# Reading a nanobody's interface on a glycosyltransferase, one mutation at a time

The target is a glycosyltransferase family 4 protein from Bacteroidales, possibly a single domain of it. The binder is a nanobody of 124 residues. Numbering simply runs along each chain as shown, not by an antibody scheme.

Target sequence: MIEGVGFSSKSEVLYLGVRKKKIVNPNLKKTLDIPKGVVVLTTIGFNIRIKGFDILVKSIQSLMDSNRLKNDIIVLVIGISENSEDSNSLRQLIAEAGLNRKIMSLGIRNDINDILNISDIYLQPSRTEGLSLSIMEALNYSLPVIGTRVGGIPEIVHEGENGYLFEKENVEELSDRIEILVNNREVREMMGRKSKVISSRFTLANGVEKLASIYHQTN

Starting nanobody: QVQLVESGGGLVQAGDSLTLSCAASGRTFGIKTMGWFRQHPGKEREFVASIIISDGSTYYADSVKGRFTISRDDVKNMVYLQMNSLKPEDTAVYYCAAKYLKGGPEEEEFYVYWGQGTQVTVSS

This is the structural model for those sequences.
């Protein structure tokens, strides 16, 4: 993504706009058999190692083993192609951790807007990341975000404001941050509102205006 | 869990100074802001002061600004409220509180952990 800092002495980060899509399936929780009162955690990524889904599974296992959560959870993993080697590996990791009833791998989906609309927390446990369009979409759905302190994630996940950062590979830190947000509804809702404020910085109109401003400065 | 324990309350004369202390213990890693609230007899609990752990920024209710100072000791994991020029109107139970948000709204529903409170009585 554009980090934007090199355009002038008053450099600013230019983000491309993200448009919120219309909700199509108002009954998605029922379709996925997600009970009322369950806190929904969502992560989107195409690859287990790059997106840290192995770390995520271990973190959820640690939370279940320590019985630290005040609310039931479901984790939705989106983007791993079904019948791929990664899909088989993810299923095996989930099964070996005893988490078949907690983590659902949904494969590649065309209804990301509906999934984010039913989500309560967005997770990005990536080992490496450039621009995260998935986090940007999650911000637009007023989701608090827990992400790794890598790449561009810290520019859009502000510690203690719209979510939390953790060090890559750190299972315990991820577990601790998940626990905070799962157990504290008012906190996650306020952080979600701050996510929405941050997302307003990259509307299509705002992005175009900022690009035009930078262009005029160079002329 | 996080446990907060206040100390330093008591009976003082108008114009005196008093320092309240709050010891935080337990799993404090996610706490971003600590503060003080007070509850006057028969009234709702109200915000007094807060401090952001990471950068030391402080916020005060208008009624105590200039007289009260909030501070912290990172090594001892302590937060203090120095109360100067005390008035009878400052008589209240003072509560230490902590939240996961870095600053933001100071309404009590955003504070997740609370101490048991310490009484401050200011006689005229």
């Amino acid at each position: 993504m554009i980090e934007g800092v090199g355009f002038s002495s008053k450099s600013e980060v230019l983000y491309l706009g993200v448009r919120k899509k219309k909700i199509v399936n108002p009954n998605l929780k029922k379709t996925l058999d997600i009970p009322k009162g369950v806190v929904v955690l969502t992560t989107i990524g195409f690859n287990i190692r790059i997106k840290g889904f192995d770390i995520l599974v271990k973190s959820i296992q640690s939370l279940m083993d320590s019985n630290r959560l005040k609310n039931d959870i479901i984790v939705l993993v989106i983007g791993i192609s079904e019948n791929s080697e990664d899909s088989n590996s993810l299923r095996q990791l989930i099964a070996e951790a005893g988490l078949n009833r907690k983590i659902m791998s949904l494969g590649i989906r065309n209804d990301i807007n509906d999934i984010l609309n039913i989500s309560d927390i967005y997770l990005q446990p990536s080992r490496t990341e450039g621009l995260s369009l998935s986090i940007m979409e999650a911000l637009n759905y007023s989701l608090p975000v827990i992400g790794t302190r890598v790449g561009g994630i810290p520019e859009i996940v502000h510690e203690g404001e719209n979510g939390y950062l953790f060090e890559k590979e750190n299972v315990e830190e991820l577990s601790d941050r998940i626990e905070i947000l799962v157990n504290n509804r008012e906190v996650r809702e306020m952080m979600g509102r701050k996510s929405k404020v941050i997302s307003s910085r990259f509307t299509l109109a705002n992005g175009v205006e900022k690009l035009a401003s930078i262009y005029h400065q160079t002329n | 869990q996080v446990q907060l324990v206040e100390s330093g309350g008591g009976l003082v004369q108008a114009g005196d100074s008093l320092t309240l202390s709050c010891a935080a213990s337990g799993r404090t890693f996610g706490i971003k802001t600590m503060g003080w609230f007070r509850q006057h007899p028969g009234k709702e609990r109200e915000f007094v002061a807060s401090i952001i752990i990471s950068d030391g920024s402080t916020y005060y209710a208008d009624s105590v600004k200039g007289r009260f100072t909030i501070s912290r000791d990172d090594v001892k994991n302590m937060v203090y409220l120095q109360m100067n020029s005390l008035k009878p109107e400052d008589t209240a139970v003072y509560y230490c509180a902590a939240k996961y948000l870095k600053g933001g709204p100071e309404e009590e529903e955003f504070y997740v952990y609370w101490g048991q409170g310490t009484q401050v009585t200011v006689s005229s």

Every effect below rests on how a structure prediction model scores the interface; the structures are computed too, and nothing has been measured.

## The site

The target offers a mixed surface. Its helices present greasy I180, V187, M190 and M191 among charged D176, E179, E186, R193 and K194. Beside them lie the loop residues E159, G160 and N184, and the strand residue Y164.

In the starting model, CDR1 of the nanobody covers one side: R27 forms salt bridges with target D176 and E179, F29 rests on D176 and I180, and K32 pairs with E159. CDR3 covers the rest. Its Y100 sits on I180, N184 and V187, L101 on M190 and M191, P105 and F110 on M190, and V112 on N184, while the backbone of K102 hydrogen-bonds that of G160. This nanobody is the first baseline.

## Y100Q/L101S

Can two polar side chains replace Y100, which lies on target I180, N184 and V187, and L101, which lies on M190 and M191?

The mutant is a far poorer predicted binder, and the baseline stays. The model finds no reliable placement for it, so new contacts cannot be read. Both replacements are smaller and more polar, which probably suits the target's greasy residues less well.

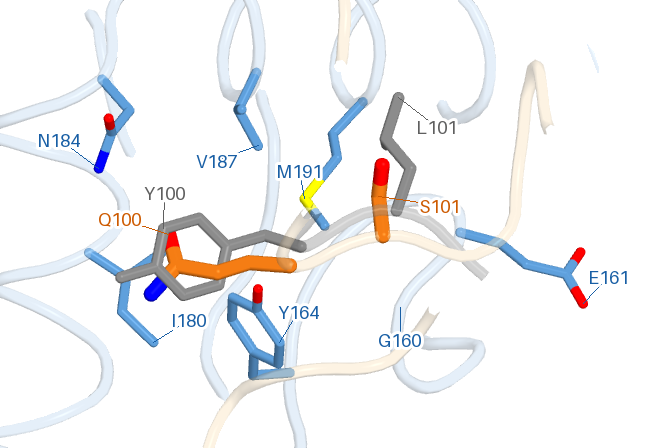
Y100Q/L101S laid onto the baseline's pose near target I180, N184, V187 and M191, with old side chains gray, new ones orange and target residues blue. In every panel, a dashed line is a polar contact in that particular model; only those that persist from model to model count as bonds in the text.

## F29Y/Y100K

What if F29, resting on target D176 and I180, gains a hydroxyl as tyrosine, while Y100 becomes lysine?

Predicted affinity is far lower, so the baseline is kept. Again no dependable pose emerges. A likely contributor is lysine's charge, placed where tyrosine had lain against I180 and V187, but the pair is not separated.

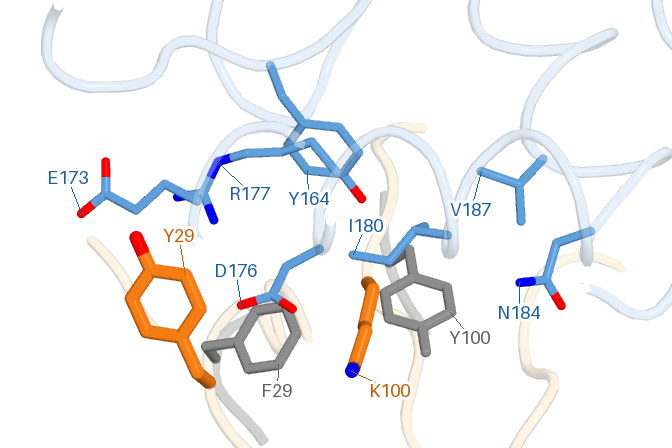
F29Y/Y100K laid onto the baseline's pose, with target D176, I180, N184 and V187 among the residues drawn.

## K32Q/G104E

K32 makes a salt bridge with target E159 and also touches G160 and Y164; G104 lies near K194 with hardly any contact. What do glutamine at 32 and glutamate at 104 do together?

This mutant is a better predicted binder and becomes the new baseline. Q32 swaps the salt bridge for a hydrogen bond to E159, and E104 touches M190 and forms a salt bridge with K194. The K102 side chain also gains a hydrogen bond to the backbone of E159. The new pairing of opposite charges at 104 may help, though neither mutation can claim the gain alone.

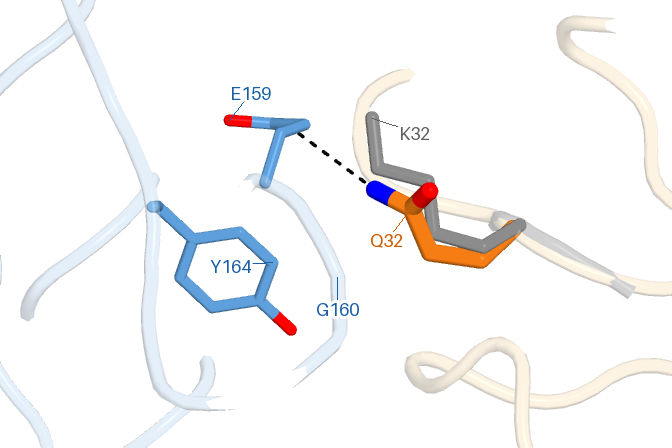
K32Q beside target E159, G160 and Y164.

## F29N/Y100W

In the new baseline, the backbone of Y100 hydrogen-bonds target Y164 and its side chain meets I180 and N184. Does a larger aromatic, tryptophan, work there, with F29 turned to asparagine?

It is a far poorer predicted binder; the baseline stands. With no trustworthy pose, the contacts offer no explanation. Asparagine does give up the greasy ring that F29 held against I180, which may matter.

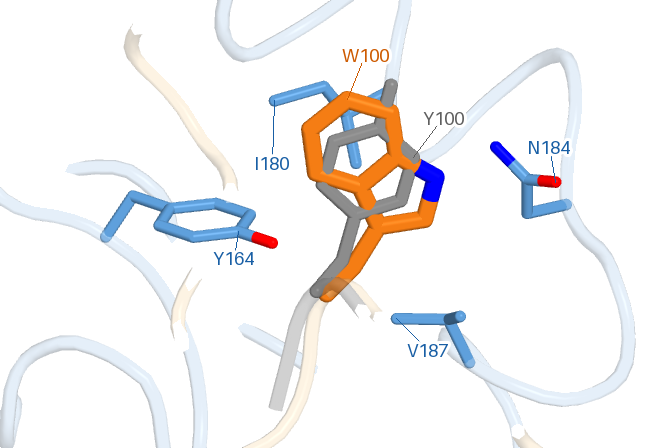
Y100W near target Y164, I180, N184 and V187.

## F29Y/F110Y

Now both phenylalanines become tyrosine: F29, on target D176 and I180, and F110, on E186 and M190. Do two added hydroxyls pay off?

Predicted affinity is lower, and the baseline is unchanged. Yet Y29 keeps its contacts and adds a hydrogen bond to E179, while Y110 stays on M190 and gains one to R193, losing E186. These contacts don't account for the drop.

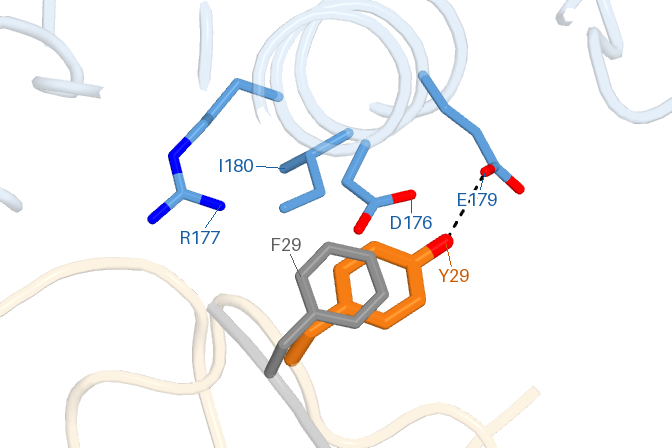
F29Y beside target D176, R177, E179 and I180.

## G30R/Y100F

G30 makes only marginal contact with target Y164 and I180. What follows if it becomes arginine while Y100 loses its hydroxyl as phenylalanine?

The mutant falls far below the baseline in predicted affinity and is dropped. No reliable pose is available. Arginine, long and charged where there was no side chain at all, is the more drastic change, but blaming it would be a guess.

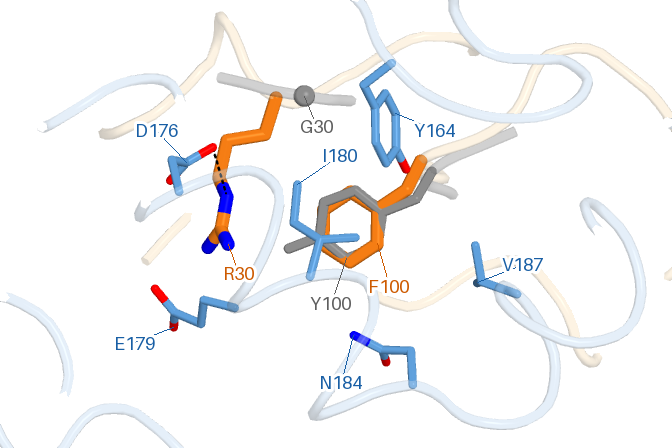
G30R/Y100F with target Y164, D176, I180 and N184 among the residues drawn.

## E104K/F110P

E104 holds its salt bridge with target K194 and touches M190; F110 lies on E186 and M190. What if the first has its charge reversed and the second becomes proline?

This is a poorer predicted binder, so the baseline remains. K104 has no lasting contact with the target, whereas P110 still reaches E186 and M190. Like charges repel, so lysine facing K194 is a plausible part of the loss.

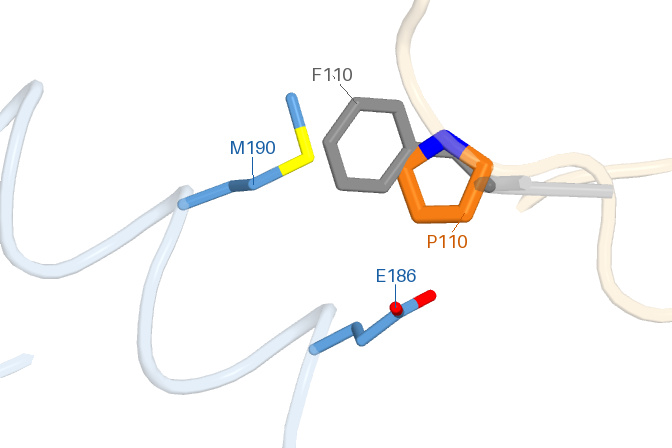
F110P beside target E186 and M190.

## Y100E/K102H

The K102 side chain hydrogen-bonds the backbone of target E159, and its own backbone bonds that of G160. Can histidine take over, with glutamate replacing Y100 beside I180 and N184?

Predicted affinity is much lower, and the baseline holds. The model commits to no pose. A negative charge in place of tyrosine probably sits poorly against I180; histidine's share is unknown.

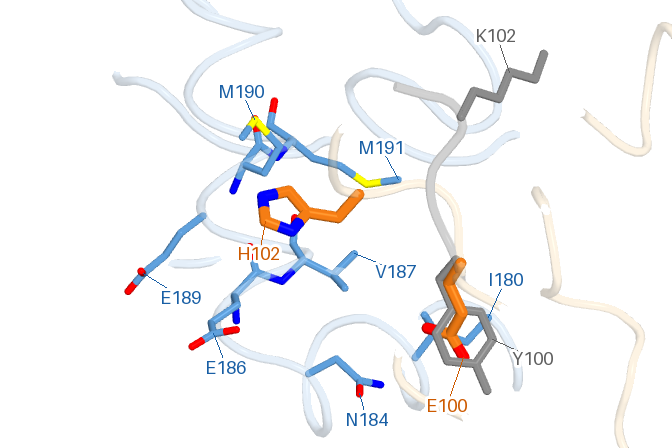
Y100E/K102H laid onto the baseline's pose, with target I180, N184, V187 and M190 among the residues drawn.

## E109K/F110Y

E109 sits near target E186, a residue of the same charge, and F110 lies on E186 and M190. What do lysine and tyrosine bring?

The mutant is a better predicted binder and is carried forward as the baseline. Y110 keeps both contacts and adds a hydrogen bond to R193. K109 makes little contact with E186, but the like charges are gone, which may ease the approach. The two effects are not isolated.

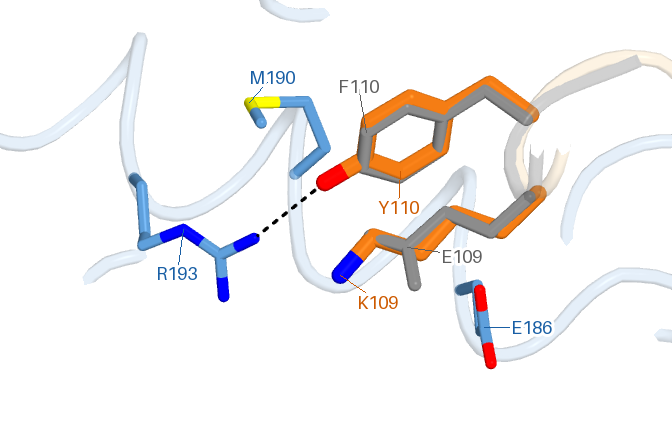
E109K/F110Y beside target E186, M190 and R193.

## F29M/G30Y

F29 now touches target E173, D176 and R177, while G30 hardly meets Y164 and I180. What if the aromatic ring moves one position along, with methionine at 29 and tyrosine at 30?

Predicted affinity is higher, and this mutant becomes the baseline. M29 holds no steady contact, but Y30 lies on D176, R177 and I180 and hydrogen-bonds D176. Tyrosine can offer both a ring and a hydroxyl to this mixed patch, a likely source of the gain. Y100 loses its contact with N184.

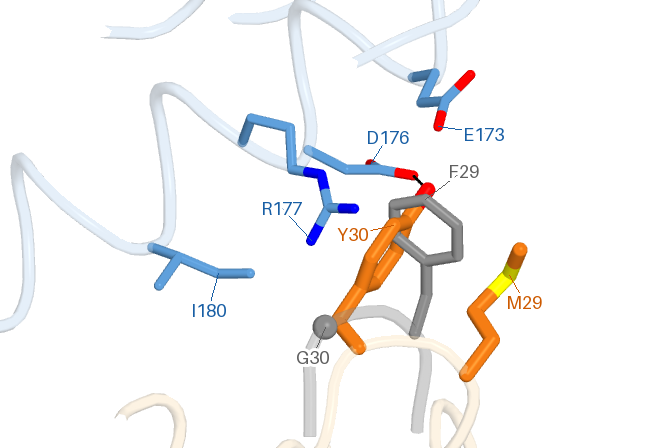
F29M/G30Y beside target E173, D176, R177 and I180.

## L101M/P105V

L101 lies on target M190 and M191, and P105 has no steady contact. Does exchanging them for other greasy residues, methionine and valine, matter?

Predicted affinity is essentially unchanged, so the baseline stays. M101 touches V187 and M190 instead, and V105 still finds no steady partner. Keeping position 101 greasy probably explains the small effect.

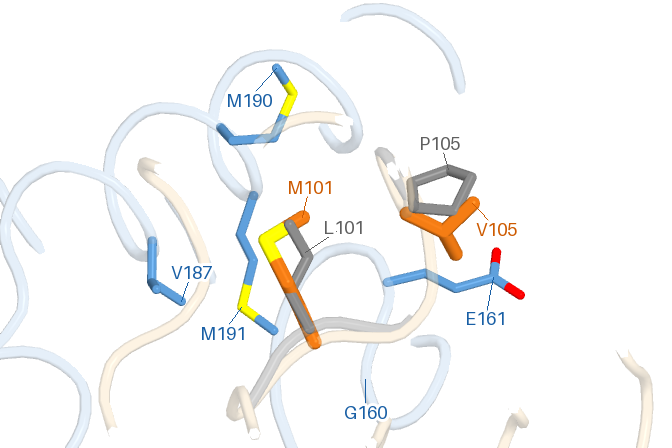
L101M/P105V with target G160, V187, M190 and M191 among the residues drawn.

## Q32I/Y100F

Q32 hydrogen-bonds target E159 and touches G160; Y100 rests on I180, its backbone bonded to Y164. What if both lose their polar side-chain groups?

The result is a poorer predicted binder, and the baseline is retained. F100 keeps every listed contact. I32 moves onto Y164 and, having no polar group, cannot replace the bond to E159, a likely cost. The bond from K102 to E159 and the salt bridge from E104 to K194 also vanish.

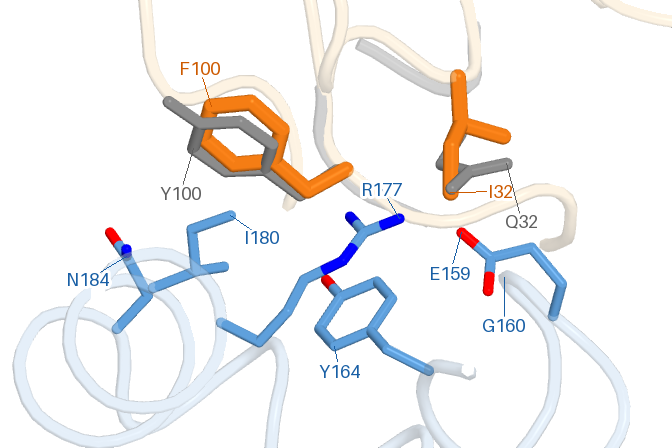
Q32I/Y100F with target E159, G160, Y164 and I180 among the residues drawn.

## Y30M/Y110R

Y30 hydrogen-bonds target D176 and covers R177 and I180; Y110 hydrogen-bonds R193 and touches E186 and M190. Can methionine and arginine stand in?

Predicted affinity drops far below the baseline, which is kept. No confident contacts can be read. Methionine's side chain lacks the hydroxyl, and arginine would bring a like charge towards R193; either could hurt.

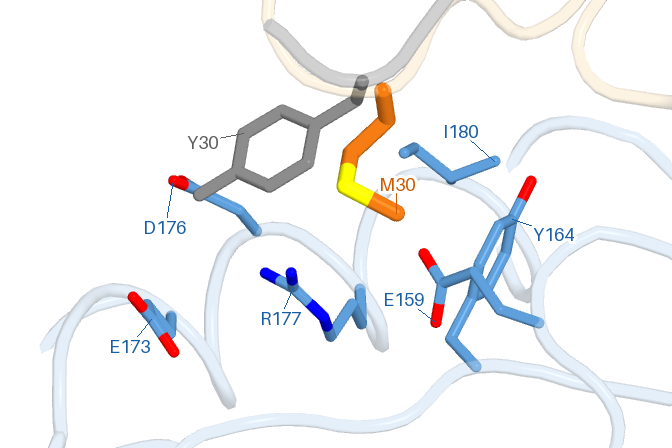
Y30M with target Y164, D176, R177 and I180 among the residues drawn.

## Q32Y/Y100H

What if Q32, bonded to target E159, becomes the bulkier tyrosine, and Y100, on I180, becomes histidine?

The mutant is a far poorer predicted binder, leaving the baseline in place. Its pose is too uncertain to interpret. Tyrosine's extra size beside G160 may be a problem, but the contacts cannot confirm it.

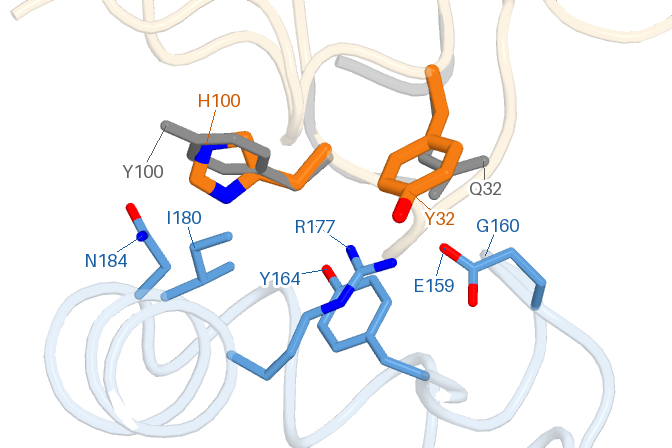
Q32Y/Y100H laid onto the baseline's pose, with target E159, G160, Y164 and I180 among the residues drawn.

## L101P/Y110S

L101 lies on target M190 and M191, and Y110 on E186 and M190 with its bond to R193. Are proline and serine adequate substitutes?

Predicted affinity is far lower; the baseline survives. The model gives no clear placement. Serine is much smaller than tyrosine and has no ring to cover M190, a probable part of the loss.

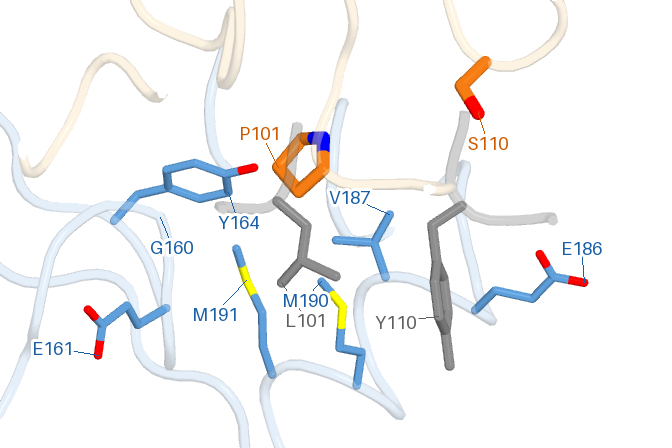
L101P/Y110S with target E186, V187, M190 and M191 among the residues drawn.

## L101T/E104G

Can threonine replace L101 on target M190 and M191 while glycine replaces E104, the partner of K194?

This mutant, too, is a far poorer predicted binder, and the baseline stays. T101 still touches M190 and M191 and adds V187, but G104 has no steady contact. Without a side chain it cannot pair with K194, which probably contributes.

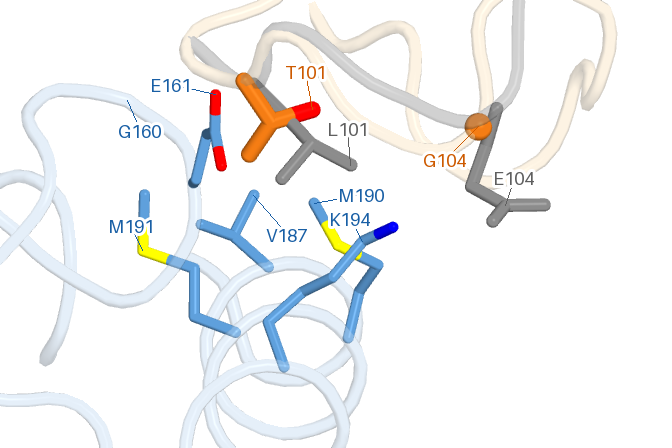
L101T/E104G with target V187, M190, M191 and K194 among the residues drawn.

## Y30N/Y100R

Finally, Y30, on target D176, R177 and I180, becomes asparagine, and Y100, on I180, becomes arginine. Does the interface tolerate both?

Predicted affinity is far lower, so the baseline stands. No reliable pose forms. Two aromatic rings disappear at once, which likely strips cover from I180.

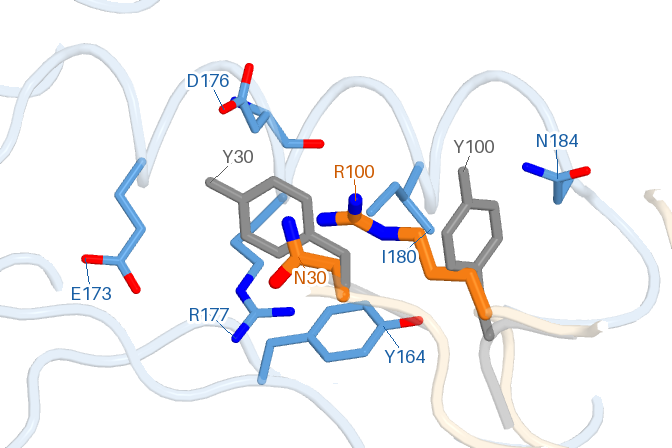
Y30N/Y100R laid onto the baseline's pose, with target Y164, D176, R177 and I180 among the residues drawn.

## The best design

The best design is the F29M/G30Y mutant, which also carries K32Q, G104E, E109K and F110Y. It is a far better predicted binder than the starting nanobody, though the model is only moderately confident in its interface.

Final nanobody: QVQLVESGGGLVQAGDSLTLSCAASGRTMYIQTMGWFRQHPGKEREFVASIIISDGSTYYADSVKGRFTISRDDVKNMVYLQMNSLKPEDTAVYYCAAKYLKGEPEEEKYYVYWGQGTQVTVSS

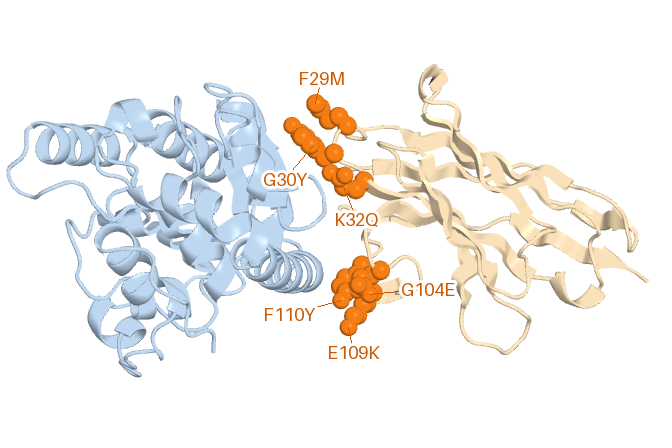
The whole final complex, target pale blue and nanobody pale orange, with side chains that differ from the start as orange spheres.

## What this target wants from a binder

Since every mutant pairs two mutations, these lessons are leanings, not proofs. In CDR1, the predictions favor tyrosine at 30, over D176, R177 and I180; arginine, methionine and asparagine there all appear in losing pairs. At 32 they favor glutamine, able to hydrogen-bond E159, over isoleucine or tyrosine. Position 29 seems not to need a contact once Y30 is present.

In CDR3, tyrosine at 100 is the steadiest preference: charged, polar and even other aromatic replacements all coincide with losses. Position 101 favors a greasy, flexible side chain, leucine or methionine, against M190 and M191, rather than serine, threonine or proline. K102 is best left in place, though only histidine was tried. Position 104 favors a negative charge facing K194, and 110 an aromatic ring on M190, with tyrosine also able to reach R193.

What to avoid is like charge near E186, R193 or K194, and small or charged side chains where a ring covers I180 or M190.